# Minibinder side chains against a tail assembly chaperone

The site on this tail assembly chaperone mixes hydrophobic helix surfaces with amides, charged side chains and a loop. A binder has to cover the nonpolar patches while leaving the polar groups among them either in water or paired with a suitable partner.

Target sequence: MLVKINGKKLHLTTFEVETTVKNVRACLKAQKVFAKLSIAINKVKDDDDQSILDVLTAQENLLDEEEKFLKKILHLSDAQVDKIEDSAPEDVSEFVTDLIGKILQVDDSKSDND

Starting minibinder, 78 residues: SLTRAEQVLYTLIYNFPFLVEQVVRDQLQAVFPDQAERLFAEYKSLDPREKLAMHMAILRAYFAWDAAGGRERARRNQ

This is the structural model for those sequences.
Amino acid sequence: MLVKINGKKLHLTTFEVETTVKNVRACLKAQKVFAKLSIAINKVKDDDDQSILDVLTAQENLLDEEEKFLKKILHLSDAQVDKIEDSAPEDVSEFVTDLIGKILQVDDSKSDND
Amino acid sequence: SLTRAEQVLYTLIYNFPFLVEQVVRDQLQAVFPDQAERLFAEYKSLDPREKLAMHMAILRAYFAWDAAGGRERARRNQ
């Protein structure tokens, strides 16, 4: 099964992505990174420097892993990765979340609520 | 002026709004399941500073819910 995603906001093309086991595993790995940031947000406190550092660390890791995810699943060139680096973080995360939602579309799933 | 925790959350609300929305919705569903849809709709209608203030309040409620054993009760009731 193929899903389509329009990369225009990131100055990329339209991609077709197969819903293979390999690509599903990549989506699940990316979701774990989102979950790590969520966990860090759930613990952040003003008088806990480590909790603040954990949010910053999880945020940096999210940016790195979103880029790796997109490069892997869309087979991006280094030039296309550079366009992601020049994009607003919210545009990259929206694109990643939308792509994950399209690939992981399942009946009665929390993914329906993106 | 914003506290350090507020500064890092404000950055996330501004730069990663869709991810933060998902986190807020999940927190609301866990702590206030009967009101979660309505509270989430309110959150989405707010500007970034108002979103920060509401999220800080939600986060305090989330801490209280977890400390009272709410996570363990939800796990057992699944």
């Amino acid at each position: 099964m193929l899903v389509k995603i329009n990369g225009k906001k990131l100055h990329l093309t339209t991609f077709e992505v197969e819903t293979t086991v390999k690509n599903v595993r990549a989506c699940l790995k990316a979701q774990k990174v989102f979950a790590k940031l969520s966990i860090a947000i759930n613990k952040v406190k003003d008088d806990d420097d480590q909790s603040i550092l954990d949010v910053l660390t999880a945020q940096e890791n999210l940016l790195d892993e979103e880029e790796k995810f997109l490069k892997k699943i869309l087979h991006l060139s280094d030039a296309q990765v550079d366009k992601i680096e020049d994009s607003a973080p919210e545009d990259v995360s929206e694109f990643v979340t939308d792509l994950i939602g399209k690939i992981l579309q399942v009946d009665d799933s929390k993914s329906d609520n993106d | 002026s914003l506290t350090r925790a507020e500064q890092v959350l404000y950055t996330l609300i501004y730069n990663f709004p869709f991810l933060v929305e998902q986190v807020v919705r999940d927190q609301l569903q866990a702590v206030f399941p009967d009101q979660a849809e309505r509270l989430f709709a309110e959150y989405k209608s707010l500007d970034p500073r108002e979103k920060l203030a509401m999220h800080m309040a939600i986060l305090r409620a989330y801490f209280a819910w977890d400390a009272a054993g709410g996570r363990e009760r939800a796990r057992r009731n699944q």

All structures and outcomes here come from computation, and none reflects a measured affinity. Each mutant is made from the best design so far and compared with it, and mutations carry forward only where stated. Mutated positions always belong to the binder.

## Helix 1 and the target helices

Leu12→Ala is predicted to improve binding and carries forward. The leucine in binder helix 1 lies against target Leu37, Ile41, Val55 and Gln59. Alanine touches only Gln59, but that residue now hydrogen-bonds to the binder backbone at Ala12 and Val8. The smaller side chain may give the glutamine room to reach the helix.

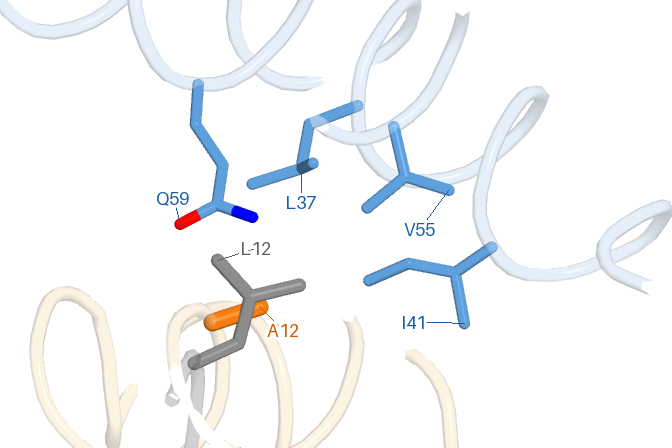
Leu12→Ala, with the old side chain gray, the new one orange, and target Leu37, Ile41, Val55 and Gln59 blue. The close-ups each come from a single predicted structure, whose polar contacts are dashed; the text follows the consensus of the predictions, so the two can differ.

Asn15→Trp leaves predicted binding about the same. Tryptophan still rests on target Pro89, but the backbone hydrogen bond to target Glu90 disappears, and the large ring brings no evident net benefit.

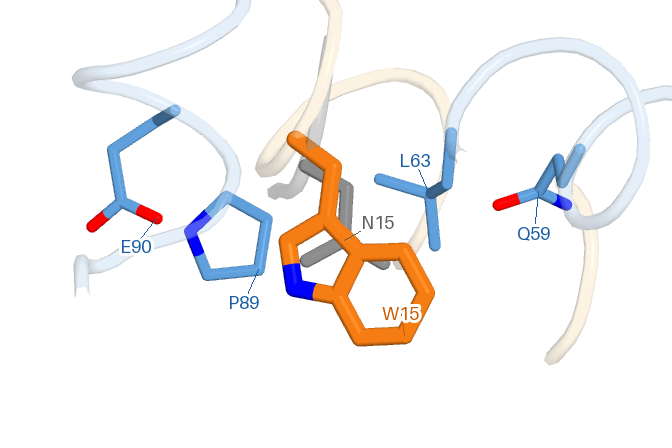
Asn15→Trp beside target Gln59, Leu63, Pro89 and Glu90.

With Thr11→Ser, predicted binding is essentially unchanged. Threonine leans on target Gln59, whereas serine hydrogen-bonds to it, as does binder Asn15 in this mutant. Binder Ala12 loses its hold on the same glutamine, so the gains and losses may cancel.

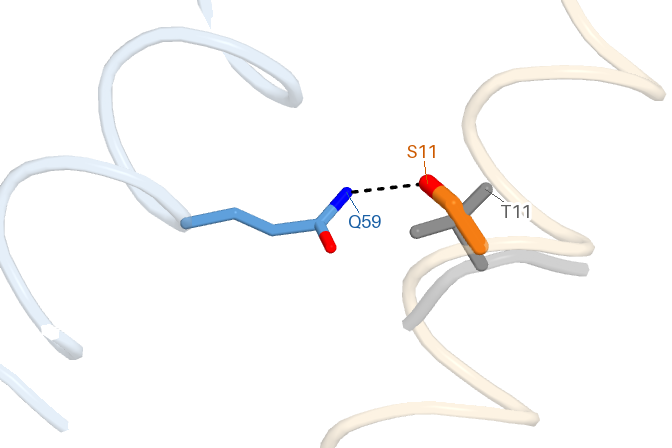
Thr11→Ser next to target Gln59.

Arg4→Ile is predicted to impair binding. Both side chains meet target Ile52, but the mutant lacks the salt bridge to target Asp49 and the backbone hydrogen bond to target Asp46. A branched hydrocarbon probably suits this acidic corner less well than a flexible polar side chain.

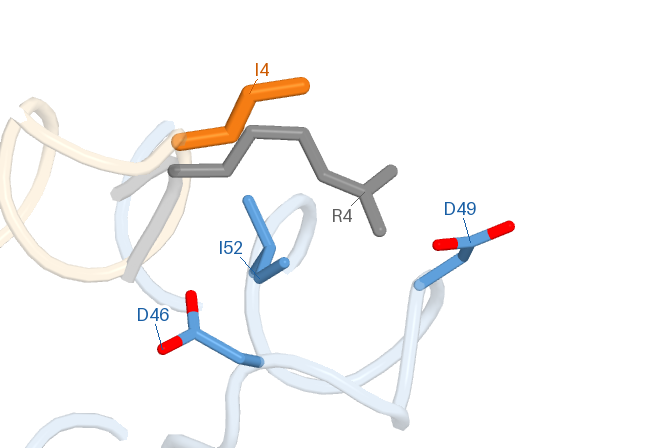
Arg4→Ile among target Asp46, Asp49 and Ile52.

## Helices 2 and 4

The His55→Phe mutant is expected to be a much weaker binder. Histidine in helix 4 only grazes target Ile41, while phenylalanine presses against it. Elsewhere, binder Arg4, Phe18 and Leu59 lose contacts with target Asp46, Glu94 and Asn42, respectively. Such scattered losses suggest that the larger ring shifts how the binder sits.

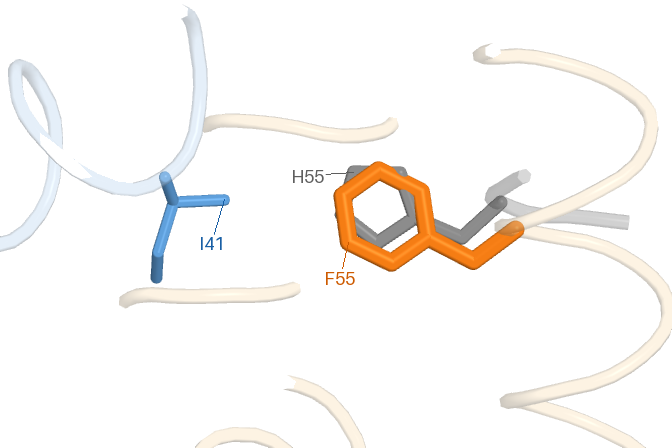
His55→Phe opposite target Ile41.

Phe18→Pro makes little difference to predicted binding. Near the start of helix 2, where proline is often tolerated, it keeps the contact with target Glu94 and adds Ser93 and Thr97. Binder Leu59 parts from target Asn42, which may offset the gain.

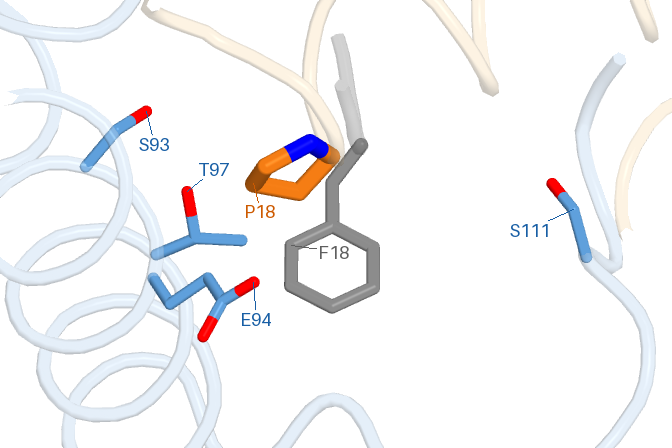
Phe18→Pro with target Ser93, Glu94 and Thr97.

His55→Ile is expected to bind about as well as the best design so far. Isoleucine makes no lasting contact with the target, so the light touch of histidine on target Ile41 appears dispensable.

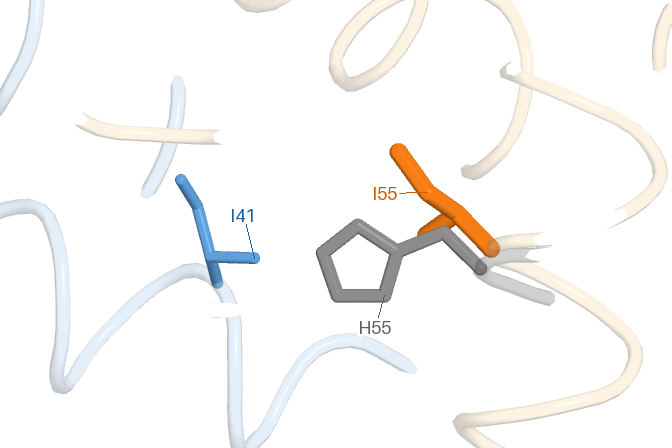
His55→Ile near target Ile41.

Predicted binding is stronger with Phe63→Gln, which is kept. The phenylalanine in helix 4 lies across target Asn42, Lys43 and Lys45. Glutamine stays against Lys45 and hydrogen-bonds to the target backbone at Asn42 and Val44. Where a helix gives way to a loop, as the target's does here, backbone groups often lack partners, and an amide can plausibly satisfy them as a phenyl ring cannot.

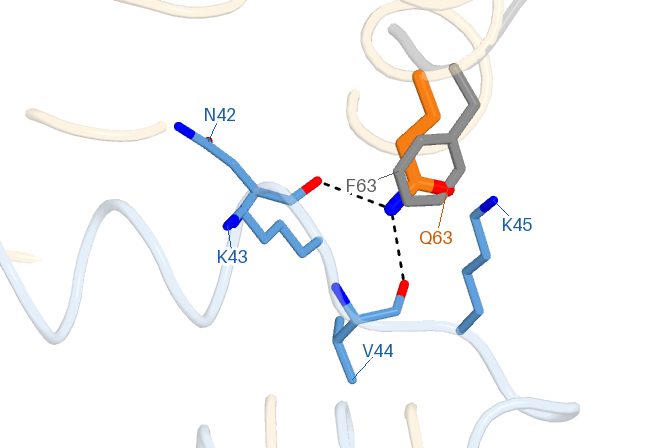
Phe63→Gln alongside target Asn42, Lys43, Val44 and Lys45.

## Helices 1 and 2 and their adjoining loops

Glu6→Val/Val23→Ala is predicted to impair binding severely. Position 6 in helix 1 gives up a marginal contact with target Asp46, and binder Thr3 and Arg4 lose their hydrogen bonds to that aspartate. In helix 2, Ala23 still meets target Ser38, though with a smaller side chain. Either a loosened grip on the loop or thinner packing could be responsible, and neither mutation is tested alone.

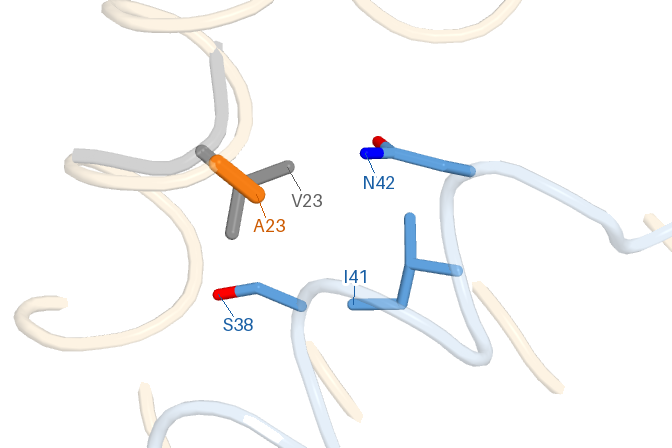
Val23→Ala facing target Ser38, Ile41 and Asn42.

For Phe18→Tyr, predicted binding holds steady. The ring trades contact with target Thr97 for Glu94, and the added hydroxyl finds no hydrogen-bond partner on the target.

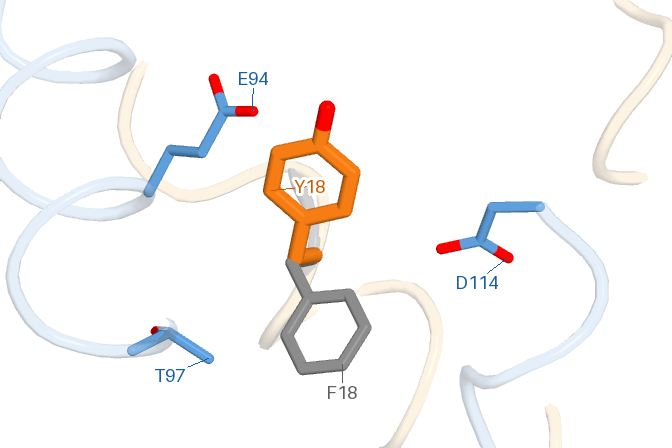
Phe18→Tyr near target Glu94, Thr97 and Asp114.

Leu9→Met has no appreciable effect on predicted binding. Either hydrophobic side chain reaches from helix 1 to target Ile41. The backbone hydrogen bond between binder Arg4 and target Asp46 is lost without apparent cost.

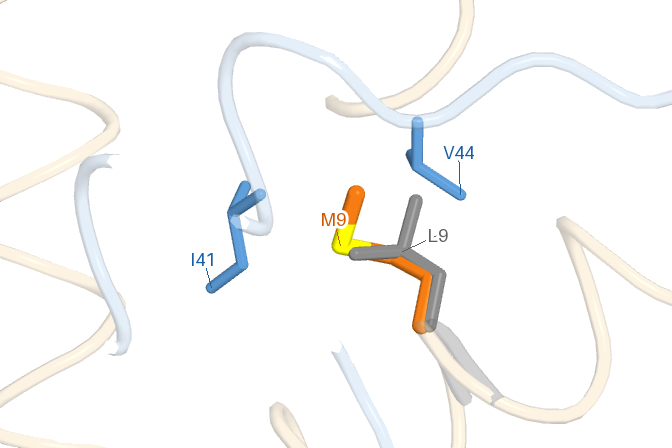
Leu9→Met beside target Ile41 and Val44.

The Phe16→Tyr mutant is expected to be a weaker binder. From the loop between helices 1 and 2, phenylalanine nestles among target Leu37, Gln59, Leu62 and Leu63. Tyrosine adds a hydrogen bond to the Gln59 backbone but loses Leu37. The new bond probably fails to repay the cost of putting a hydroxyl in a largely nonpolar pocket.

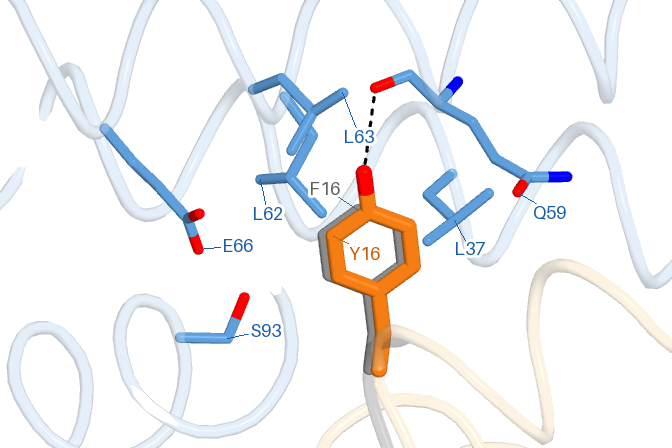
Phe16→Tyr amid target Leu37, Gln59, Leu62 and Leu63.

Thr3→Ser leaves predicted binding much as it was. In the loop before helix 1, serine preserves the hydrogen bond to target Asp46 while losing the packing against it, which suggests that the threonine methyl group contributes little.

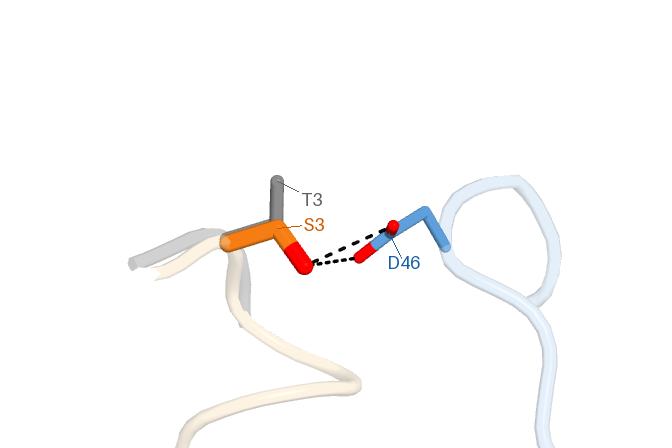
Thr3→Ser next to target Asp46.

## Paired positions across the binding face

Predicted binding is far weaker for Ala12→Glu/His55→Asn. Glutamate reaches target Val55 as well as Gln59, but the binder backbone at positions 8 and 12 no longer hydrogen-bonds to Gln59. Binder Val8 and Leu9 also lose target Ile52 and Ile41, respectively, and Asn55 makes no stable contact. Since alanine outperforms leucine at position 12, crowding by a charged group is a plausible cause, although Asn55 may share the blame.

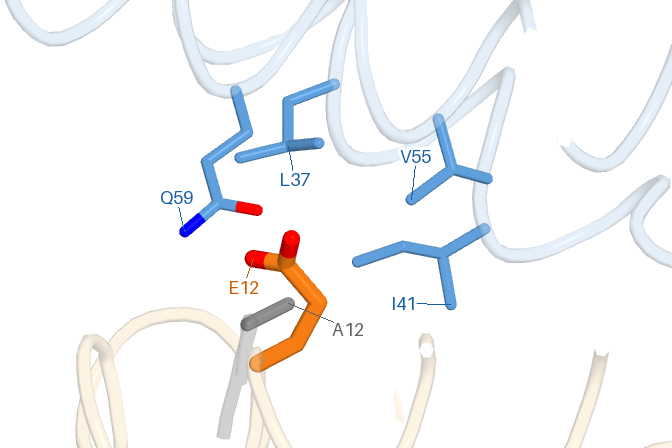
Ala12→Glu with target Leu37, Ile41, Val55 and Gln59.

Tyr14→Lys/Phe18→Leu is predicted to improve binding, and both mutations carry forward. Position 14 in helix 1 only brushes target Glu90 before and after, while Leu18 touches target Glu94 in addition to Thr97. Leucine may fit this surface better, and lysine may complement the nearby negative charge, but their contributions cannot be separated.

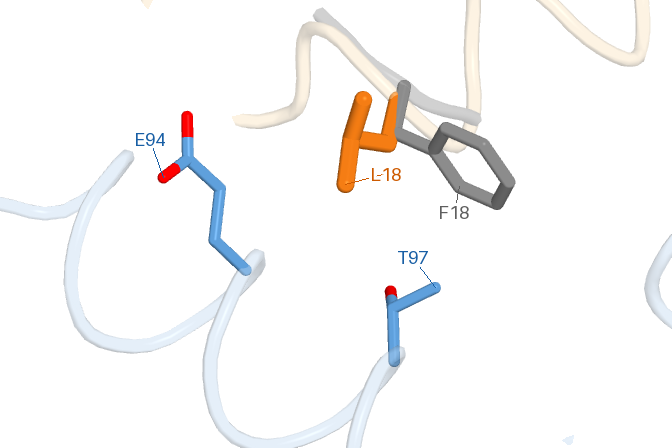
Phe18→Leu opposite target Glu94 and Thr97.

With Arg4→Gln/Leu19→Met, predicted binding stays level. Glutamine loses the salt bridge to target Asp49 but retains the contacts with Asp46 and Ile52. Methionine in helix 2 keeps target Phe34 and extends to Leu62. Either the salt bridge is dispensable when position 4 stays polar, or methionine compensates for it.

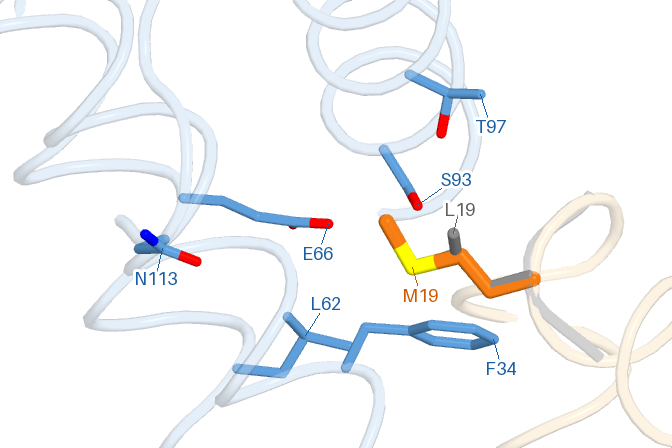
Leu19→Met near target Phe34, Leu62, Glu66, Ser93 and Thr97.

Thr3→His/Phe16→Tyr is expected to be a weaker binder. Histidine scarcely reaches target Asp46, and the hydrogen bond there is lost. Tyrosine again bonds to the backbone of target Gln59 while losing Leu37, this time along with Glu66, and binder Thr11 no longer bonds to Gln59. Given the earlier single mutant, tyrosine could account for the result, so the effect of histidine is uncertain.

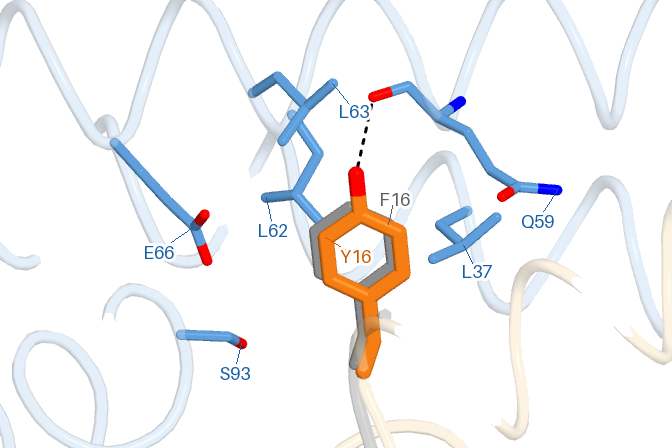
Phe16→Tyr among target Leu37, Gln59, Leu62, Leu63 and Glu66.

Val8→Phe/Gln27→Leu is predicted to impair binding greatly. Valine in helix 1 fits against target Ile52, Val55 and Leu56. Phenylalanine loses Val55, and the hydrogen bond from binder Thr11 to target Gln59 also goes. In helix 2, leucine cannot make the hydrogen bond that glutamine forms with target Asn42. Excess bulk, the missing amide or both may explain the drop.

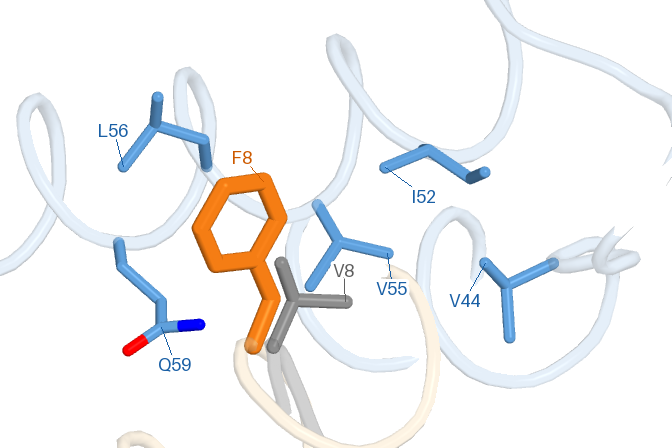
Val8→Phe beside target Val44, Ile52, Val55, Leu56 and Gln59.

## The whole interface

The best design overall carries Leu12→Ala/Tyr14→Lys/Phe18→Leu/Phe63→Gln. Its interface is modelled with confidence, and it is expected to be a much stronger binder than the starting design.

Final sequence: SLTRAEQVLYTAIKNFPLLVEQVVRDQLQAVFPDQAERLFAEYKSLDPREKLAMHMAILRAYQAWDAAGGRERARRNQ

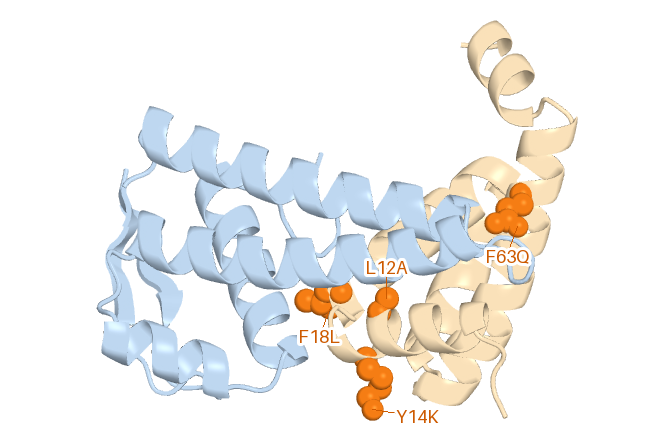
The final complex, with the target pale blue, the binder pale orange and the side chains that differ from the start as orange spheres.

At the centre of the site, the predictions favor a small residue at binder position 12, with the backbone of helix 1 hydrogen-bonded to target Gln59. Around it, binder Val8, Leu9, Phe16 and Leu19 cover the hydrophobic surface, and methionine also serves at position 9.

Along the target stretch from Asn42 to Asp49, they favor polar partners, most clearly glutamine at binder position 63. The best design also keeps a hydroxyl at position 3, a long polar side chain at 4 and an amide at 27. Position 18 accepts varied shapes, and leucine there is favored together with Lys14.

The predictions argue against tyrosine at binder position 16, isoleucine at 4 and phenylalanine at 55. They also strongly disfavor Glu6→Val/Val23→Ala, Ala12→Glu/His55→Asn and Val8→Phe/Gln27→Leu, each judged only as a pair.